# Designing a minibinder against HupH

The target is the HupH hydrogenase expression protein C-terminal domain-containing protein from Gammaproteobacteria.

Target sequence: MPHLSDIPVCVDLNDNKESNLAIAKTVLNEIRALIAQLINSGKTGAIDLRQRPRMRAETYQYLKDALSSGEVTAVVDAAVKVEVRETRYPGVWWLTHLNEQGAIVTEIIEITEIPEILKPHIADMRAGLKRFDQILADFTSHEESPTTLN

Starting binder: SPEEIMELMKELDENPDEYSSEELVEKLEEFLEKINEGEFTEEQLEEIKEYLGRLYEKVGGDHETLTPIVRLFRSVSRAMEEVEEEEERQQ

In silico complex, binder last:
Amino acid sequence: MPHLSDIPVCVDLNDNKESNLAIAKTVLNEIRALIAQLINSGKTGAIDLRQRPRMRAETYQYLKDALSSGEVTAVVDAAVKVEVRETRYPGVWWLTHLNEQGAIVTEIIEITEIPEILKPHIADMRAGLKRFDQILADFTSHEESPTTLN
Amino acid sequence: SPEEIMELMKELDENPDEYSSEELVEKLEEFLEKINEGEFTEEQLEEIKEYLGRLYEKVGGDHETLTPIVRLFRSVSRAMEEVEEEEERQQ
């Protein structure tokens, strides 16, 4: 057996690569289970990638390569930014939460038909309807003073 | 009332460990409903935005809590626009 002092840095990189692949495989198995849960019961789920130990850039890249891209992207842009990307697998979404400075706060894989953050809250919809009524009232006020053609 | 919401916000900010994630989400839903009632001043909305920024960084990866925080950022932004629009109408 070689001494530890004889082990090159490349061997250490290979050990890190195997650990990164094992972590990525664990996440992919969890995603698979959550997809099955969504199909069988309609129950949604989420995986927070940033809370996992040893999530390195290589591990994120393995996951991004494996999940690839789908047809839908969205951005929630309101003081903070959330980038929402469909993966190649329907029901599997990659969310990137950015702070006001553009730094990543967290990354989440959400397993659902449509990410909750894209759905309007009922209170927001009610407030929006009040604003829409104001637009209609403004049009009515313009019509209350019709111009007679001469 | 806006004053009650600001007092609750201060309590949540000062005592974060006294509330479960579920309790926090319930309070954030209350914030969202009250902000949409349109009674907050610009200064109060800015204080809420600052609180949301601190909470957003602290929550980490709690997806259930992150969703209402982002919704509140959107509601605060809309409320600030309404304050500006109301000022224009009163001219």
């Amino acid at each position: 057996m070689p001494h530890l002092s004889d082990i090159p840095v490349c061997v250490d990189l290979n050990d890190n690569k195997e650990s990164n692949l094992a972590i990525a495989k664990t996440v992919l198995n969890e995603i698979r289970a959550l997809i099955a849960q969504l199909i069988n019961s309609g129950k949604t789920g989420a995986i927070d990638l940033r809370q996992r130990p040893r999530m390195r850039a290589e591990t994120y890249q393995y996951l991004k390569d494996a999940l690839s891209s789908g047809e839908v992207t969205a951005v929630v842009d309101a003081a903070v930014k959330v980038e929402v990307r469909e993966t190649r697998y329907p029901g599997v979404w990659w969310l990137t939460h950015l702070n006001e400075q553009g730094a990543i706060v967290t990354e989440i894989i959400e397993i659902t038909e449509i990410p909750e953050i894209l759905k309007p809250h009922i209170a927001d919809m009610r407030a929006g309807l009040k604003r829409f009524d104001q637009i209609l009232a403004d049009f009515t006020s313009h019509e209350e003073s019709p111009t007679t053609l001469n | 009332s806006p004053e009650e919401i600001m007092e609750l916000m201060k309590e949540l900010d000062e005592n974060p460990d006294e509330y479960s994630s579920e309790e926090l989400v319930e309070k954030l839903e209350e914030f969202l409903e009250k902000i949409n009632e349109g009674e907050f001043t610009e200064e109060q909305l800015e204080e809420i935005k600052e609180y949301l920024g601190r909470l957003y960084e602290k929550v980490g990866g709690d997806h259930e809590t992150l969703t209402p925080i982002v919704r509140l950022f959107r509601s605060v932004s809309r409320a600030m626009e309404e304050v500006e629009e109301e000022e224009e109408r009163q001219q």

Every complex described here is a model, and every binding outcome is predicted from those models rather than measured.

## Helices 3 and 4 and the loop between them

What does Y56W/G60S/G61S do to the starting binder?

Prediction: Computed binding goes down. In binder helix 3, Y56 lies against target V80, H97, L98 and V105, hydrogen bonding to H97 and the L98 backbone. Tryptophan keeps the packing but loses those bonds, a plausible cost. The serines add contact with target V105 and Q51 but may restrict the loop.

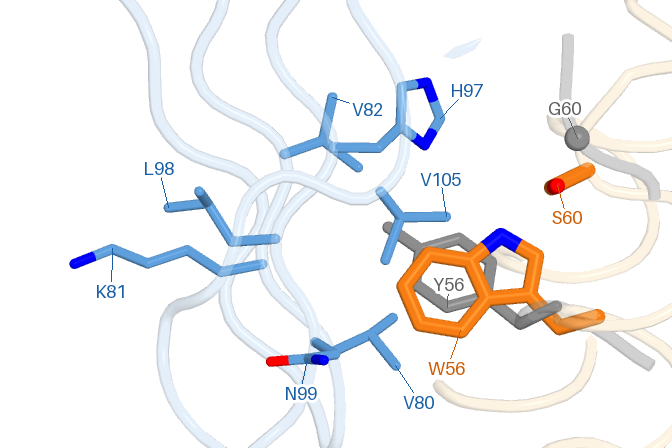
Binder Y56W and G60S near target V80, H97, L98 and V105, with old side chains gray, new ones orange and target residues blue. Here and below, any dashes link polar atoms that lie close in one sampled model; the text counts only contacts that most of the models share.

How does G53K/F73L compare with the start?

Prediction: This pair is advantageous. Glycine 53 had no lasting contact, whereas lysine forms a salt bridge with target E100 and generally suits a helix better. In helix 4, leucine 73 keeps phenylalanine's contact with target V80 but not A79. Either swap could be responsible, and this design becomes the parent sequence.

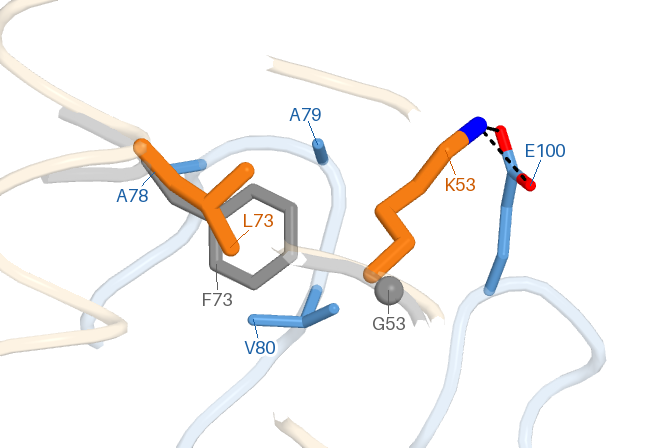
Binder F73L and G53K with target A79, V80 and E100.

What follows from Y56L/V70I?

Prediction: The design is expected to bind less well. Leucine 56 touches only target H97, giving up tyrosine's hydrogen bonds and broad packing. Isoleucine 70 meets target V82 and I117 just as valine did, so suspicion falls on losing the tyrosine.

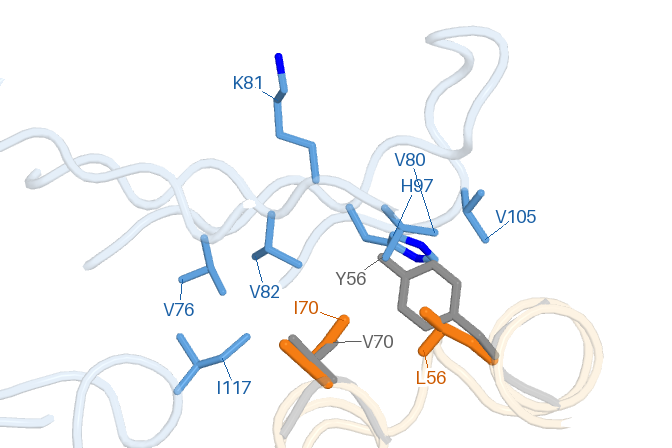
Binder Y56L and V70I among target V80, V82, H97 and I117.

How does K53A/L66F/R78K fare?

Prediction: The combination is damaging. Alanine 53 scarcely reaches target E100, and lysine 78 lacks arginine's salt bridge to target D124. Phenylalanine 66 extends beyond target H97 to V105 and T106, but added contact need not mean a better fit. The swaps' effects cannot be separated.

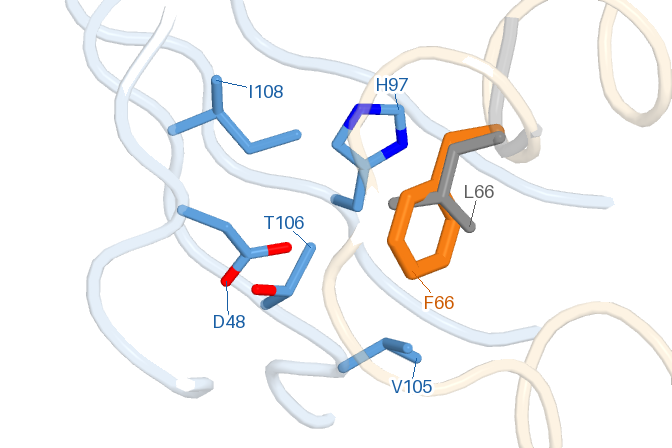
Binder L66F beside target H97, V105 and T106.

What about G60A/L66I/R78V?

Prediction: Computed binding barely moves, and the parent sequence stays. Alanine 60 settles against target V105, and isoleucine 66 keeps leucine's contact with target H97. Valine 78 rests on target D124, shedding both a salt bridge and a like-charge encounter with target R131, changes that may offset each other.

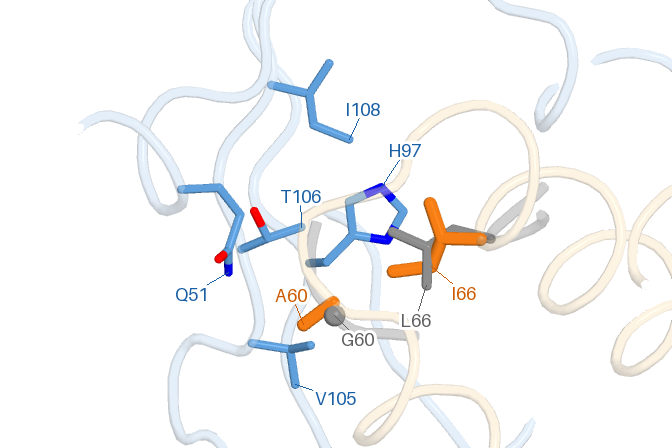
Binder L66I and G60A near target H97 and V105.

## Helix 2 and its neighbors

What happens with L32I/N36H/L66I?

Prediction: Computed binding goes up, and all three swaps enter the parent sequence. Histidine 36 preserves asparagine's hydrogen bond to target D124 while spreading its contact from A127 to A123 and D124. The isoleucines keep their partners, target H121 for position 32 and H97 for 66. The ring's wider coverage is a likely contributor, though it is not isolated.

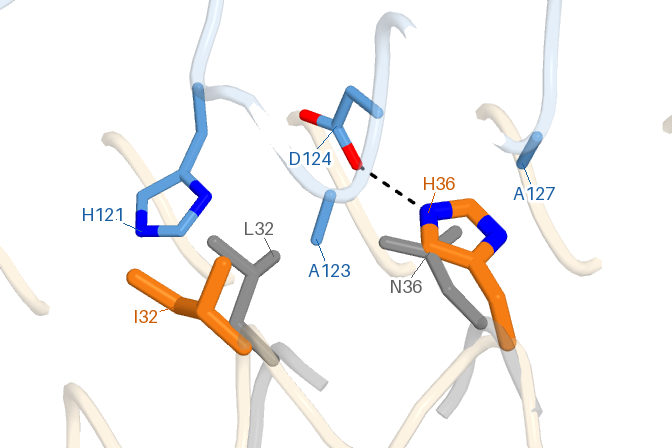
Binder N36H and L32I against target H121, A123, D124 and A127.

Does D13A/V25I/E33V make a difference?

Prediction: These swaps are tolerated, without displacing the parent sequence. Binder positions 13 and 25 make no persistent target contact before or after. Valine 33 only grazes target H121, where glutamate rested, suggesting that this contact matters little.

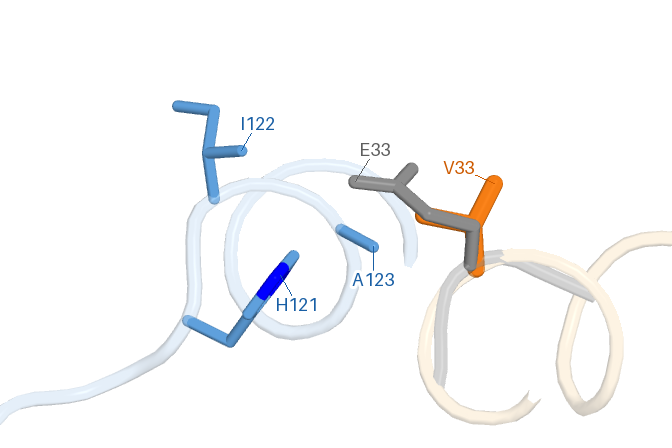
Binder E33V near target H121 and A123.

What is the effect of I32V/L73V?

Prediction: Shortening both side chains is damaging. Valine 32 still touches target H121, but valine 73 meets target A79 instead of V80. Binder R71 and R74 also lose hydrogen bonds to the target K119 backbone, so helix 4 may sit less snugly.

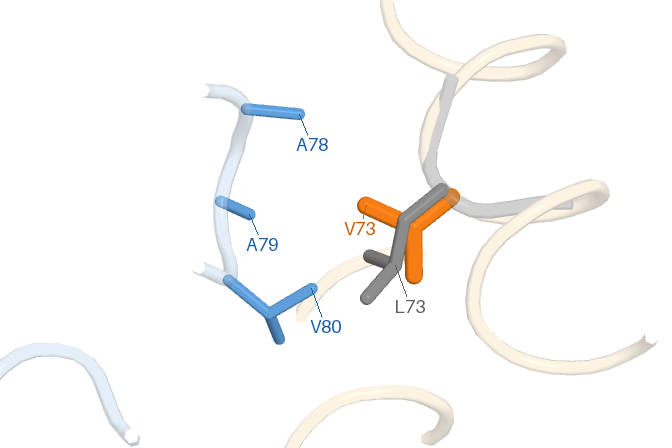
Binder L73V beside target A79 and V80.

Where does E33V/H36N/G60A lead?

Prediction: Computed binding falls. Asparagine 36 still hydrogen bonds to target D124 but no longer packs against it. Valine 33 again loosens contact with target H121, while alanine 60 engages target Q51 and V105. Both appeared in tolerated designs, which points toward H36N.

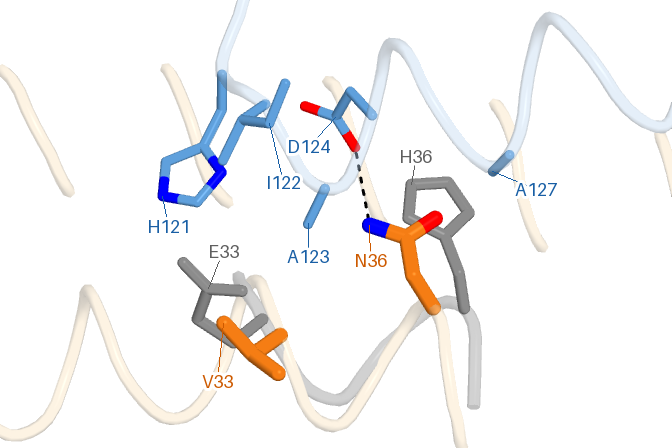
Binder H36N and E33V with target H121, A123, D124 and A127.

## Along helix 4 and across the interface

How does the binder respond to K53P/D62N/E82Y?

Prediction: Computed binding holds about level, so the parent sequence is kept. Proline 53 trades the salt bridge with target E100 for packing against V80 and E100. Asparagine 62 removes a negative charge near target D48, and tyrosine 82 touches target A127 as well as R131. The lysine's bridge seems dispensable, at least in this combination.

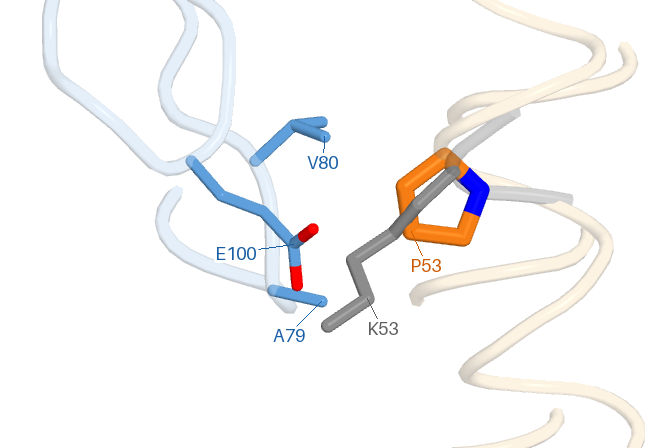
Binder K53P near target A79, V80 and E100.

What comes of K53R/H63N/I66H?

Prediction: This set is damaging. Arginine 53 preserves the bridge to target E100. Asparagine 63 keeps histidine's contacts with target A46, D48 and I108 but loses E110, and histidine 66 leaves target H97 for V105 and T106. Weaker packing at the start of helix 4 is a possible cause.

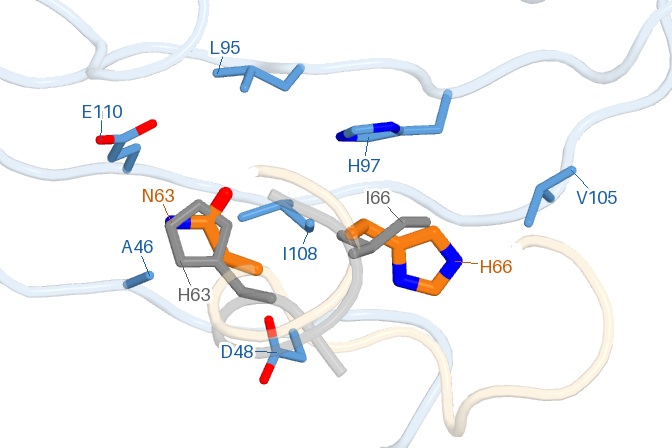
Binder H63N and I66H among target A46, H97, V105, I108 and E110.

Does S1G/R78V change anything?

Prediction: Both swaps are tolerated together, and neither is carried forward. The binder's first residue has no stable target contact either way. In this parent sequence R78 merely brushes target R131, so valine, which leans on target D124, has little to replace.

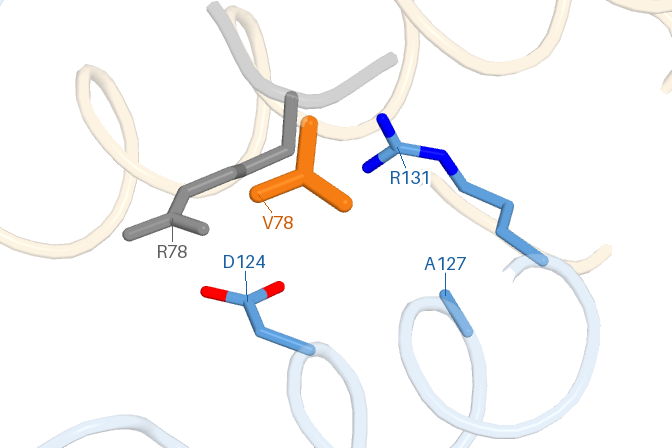
Binder R78V near target D124 and R131.

How does H36N/G60A perform?

Prediction: Computed binding drops. Alanine 60 gains contact with target V105, while asparagine 36 again keeps the hydrogen bond to target D124 without histidine's packing there. With E33 unchanged this time, the case for the histidine ring grows stronger.

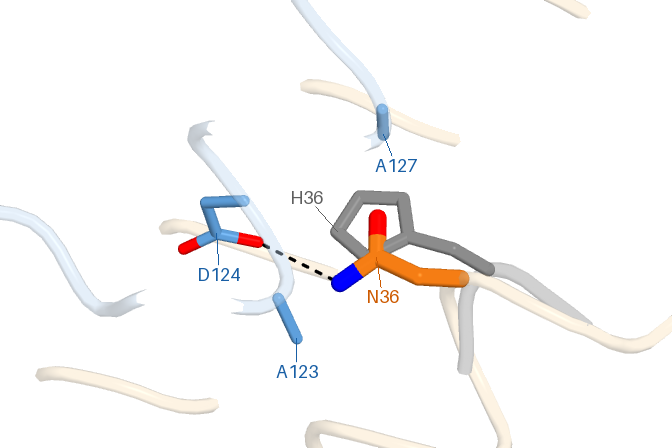
Binder H36N facing target A123, D124 and A127.

What does G61E/R71Y/E85Q bring?

Prediction: The change is damaging. Glutamate 61 engages target Q51, and tyrosine 71 adds contacts with target E116 and H121 while keeping arginine's bond to the K119 backbone. However, glutamine 85 turns a salt bridge with target R131 into a neutral hydrogen bond. That loss, or acid placed near target D48, may outweigh the gains.

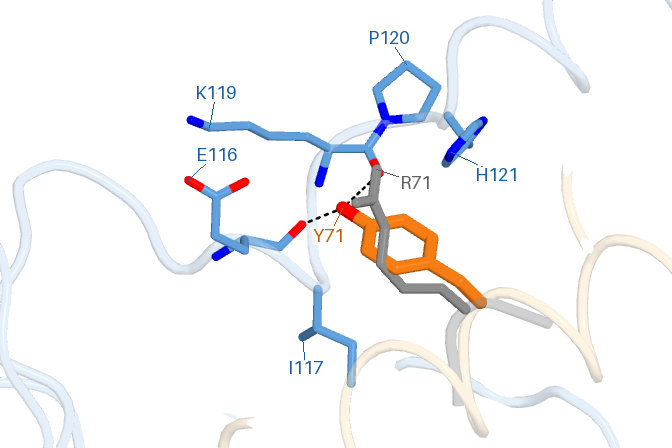
Binder R71Y beside target E116, K119 and H121.

What is the outcome of Y56W/S75Y/E81D?

Prediction: Computed binding goes down sharply. Tryptophan 56 bonds to target H97 here but again misses the L98 backbone. Tyrosine 75 replaces serine's hydrogen bond to target D124 with one to the H121 backbone, adding considerable bulk. The shorter aspartate 81 loses the bridge to target R131. All three may contribute.

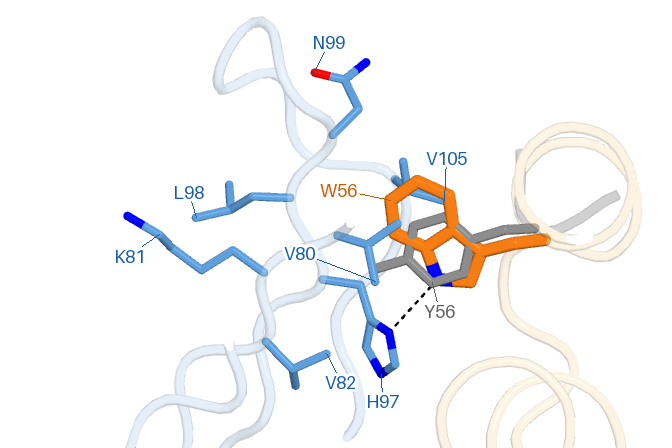
Binder Y56W against target V80, H97, L98, N99 and V105.

And G60A/S77K?

Prediction: The pair is tolerated, leaving the parent sequence in place. Alanine 60 again touches target V105. Serine 77 only skimmed target A78, whereas lysine hydrogen bonds to the target D77 backbone. These added contacts bring no evident gain.

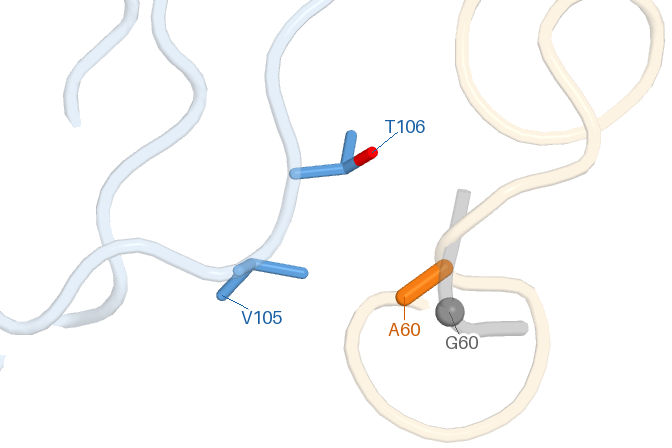
Binder G60A near target V105 and T106.

What results from E33I/L73K?

Prediction: This design is severely damaging to computed binding. Isoleucine 33 makes only glancing contact with target H121, much like the tolerated valine. Lysine 73 still touches target V80 but brings a charge to a nonpolar patch, making it the likelier cause. Binder K49 and K53 also lose contact with target A79.

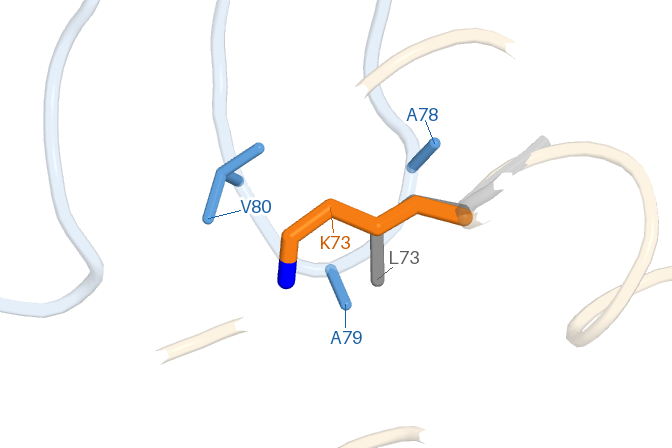
Binder L73K beside target A78, A79 and V80.

## The complete interface

The best design overall carries L32I/N36H/G53K/L66I/F73L. It is predicted to bind better than the start, and its interface is modeled with confidence.

Final binder: SPEEIMELMKELDENPDEYSSEELVEKLEEFIEKIHEGEFTEEQLEEIKEYLKRLYEKVGGDHETITPIVRLLRSVSRAMEEVEEEEERQQ

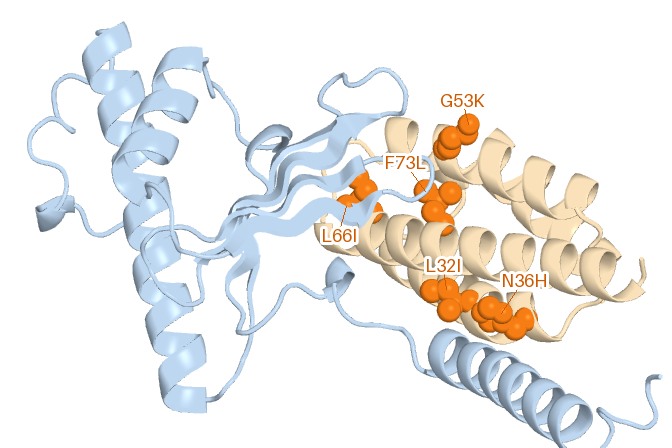
The final complex, with the target pale blue, the binder pale orange and the side chains that differ from the start as orange spheres.

## What this target wants from a binder

Most swaps came in groups, so preferences at single positions are inferences. At the center, the predictions favor tyrosine at binder position 56, where it both covers the target's strands and hydrogen bonds to H97 and the L98 backbone. Around it they favor medium-sized aliphatic side chains: isoleucine or leucine at 66 against target H97, valine at 70 against V82 and I117, and leucine at 73 against V80. Binder H63 extends this surface to target A46, I108 and E110.

On helix 2, the models favor histidine at 36 over target D124, with isoleucine at 32 against target H121. The best design also keeps a small hydrogen-bonding serine at 75, arginines at 71 and 74 for the target backbone around K119, and glutamates at 81 and 85 for target R131. Binder K53 pairs well with target E100 but appears replaceable, and positions 33, 60, 77 and 78 show some latitude.

The predictions argue against replacing binder Y56, reverting H36 to asparagine, putting a short or charged residue at 73, and placing a ring at 66. Bulk at 75 and replacements for G61 also appear only in designs predicted to bind worse.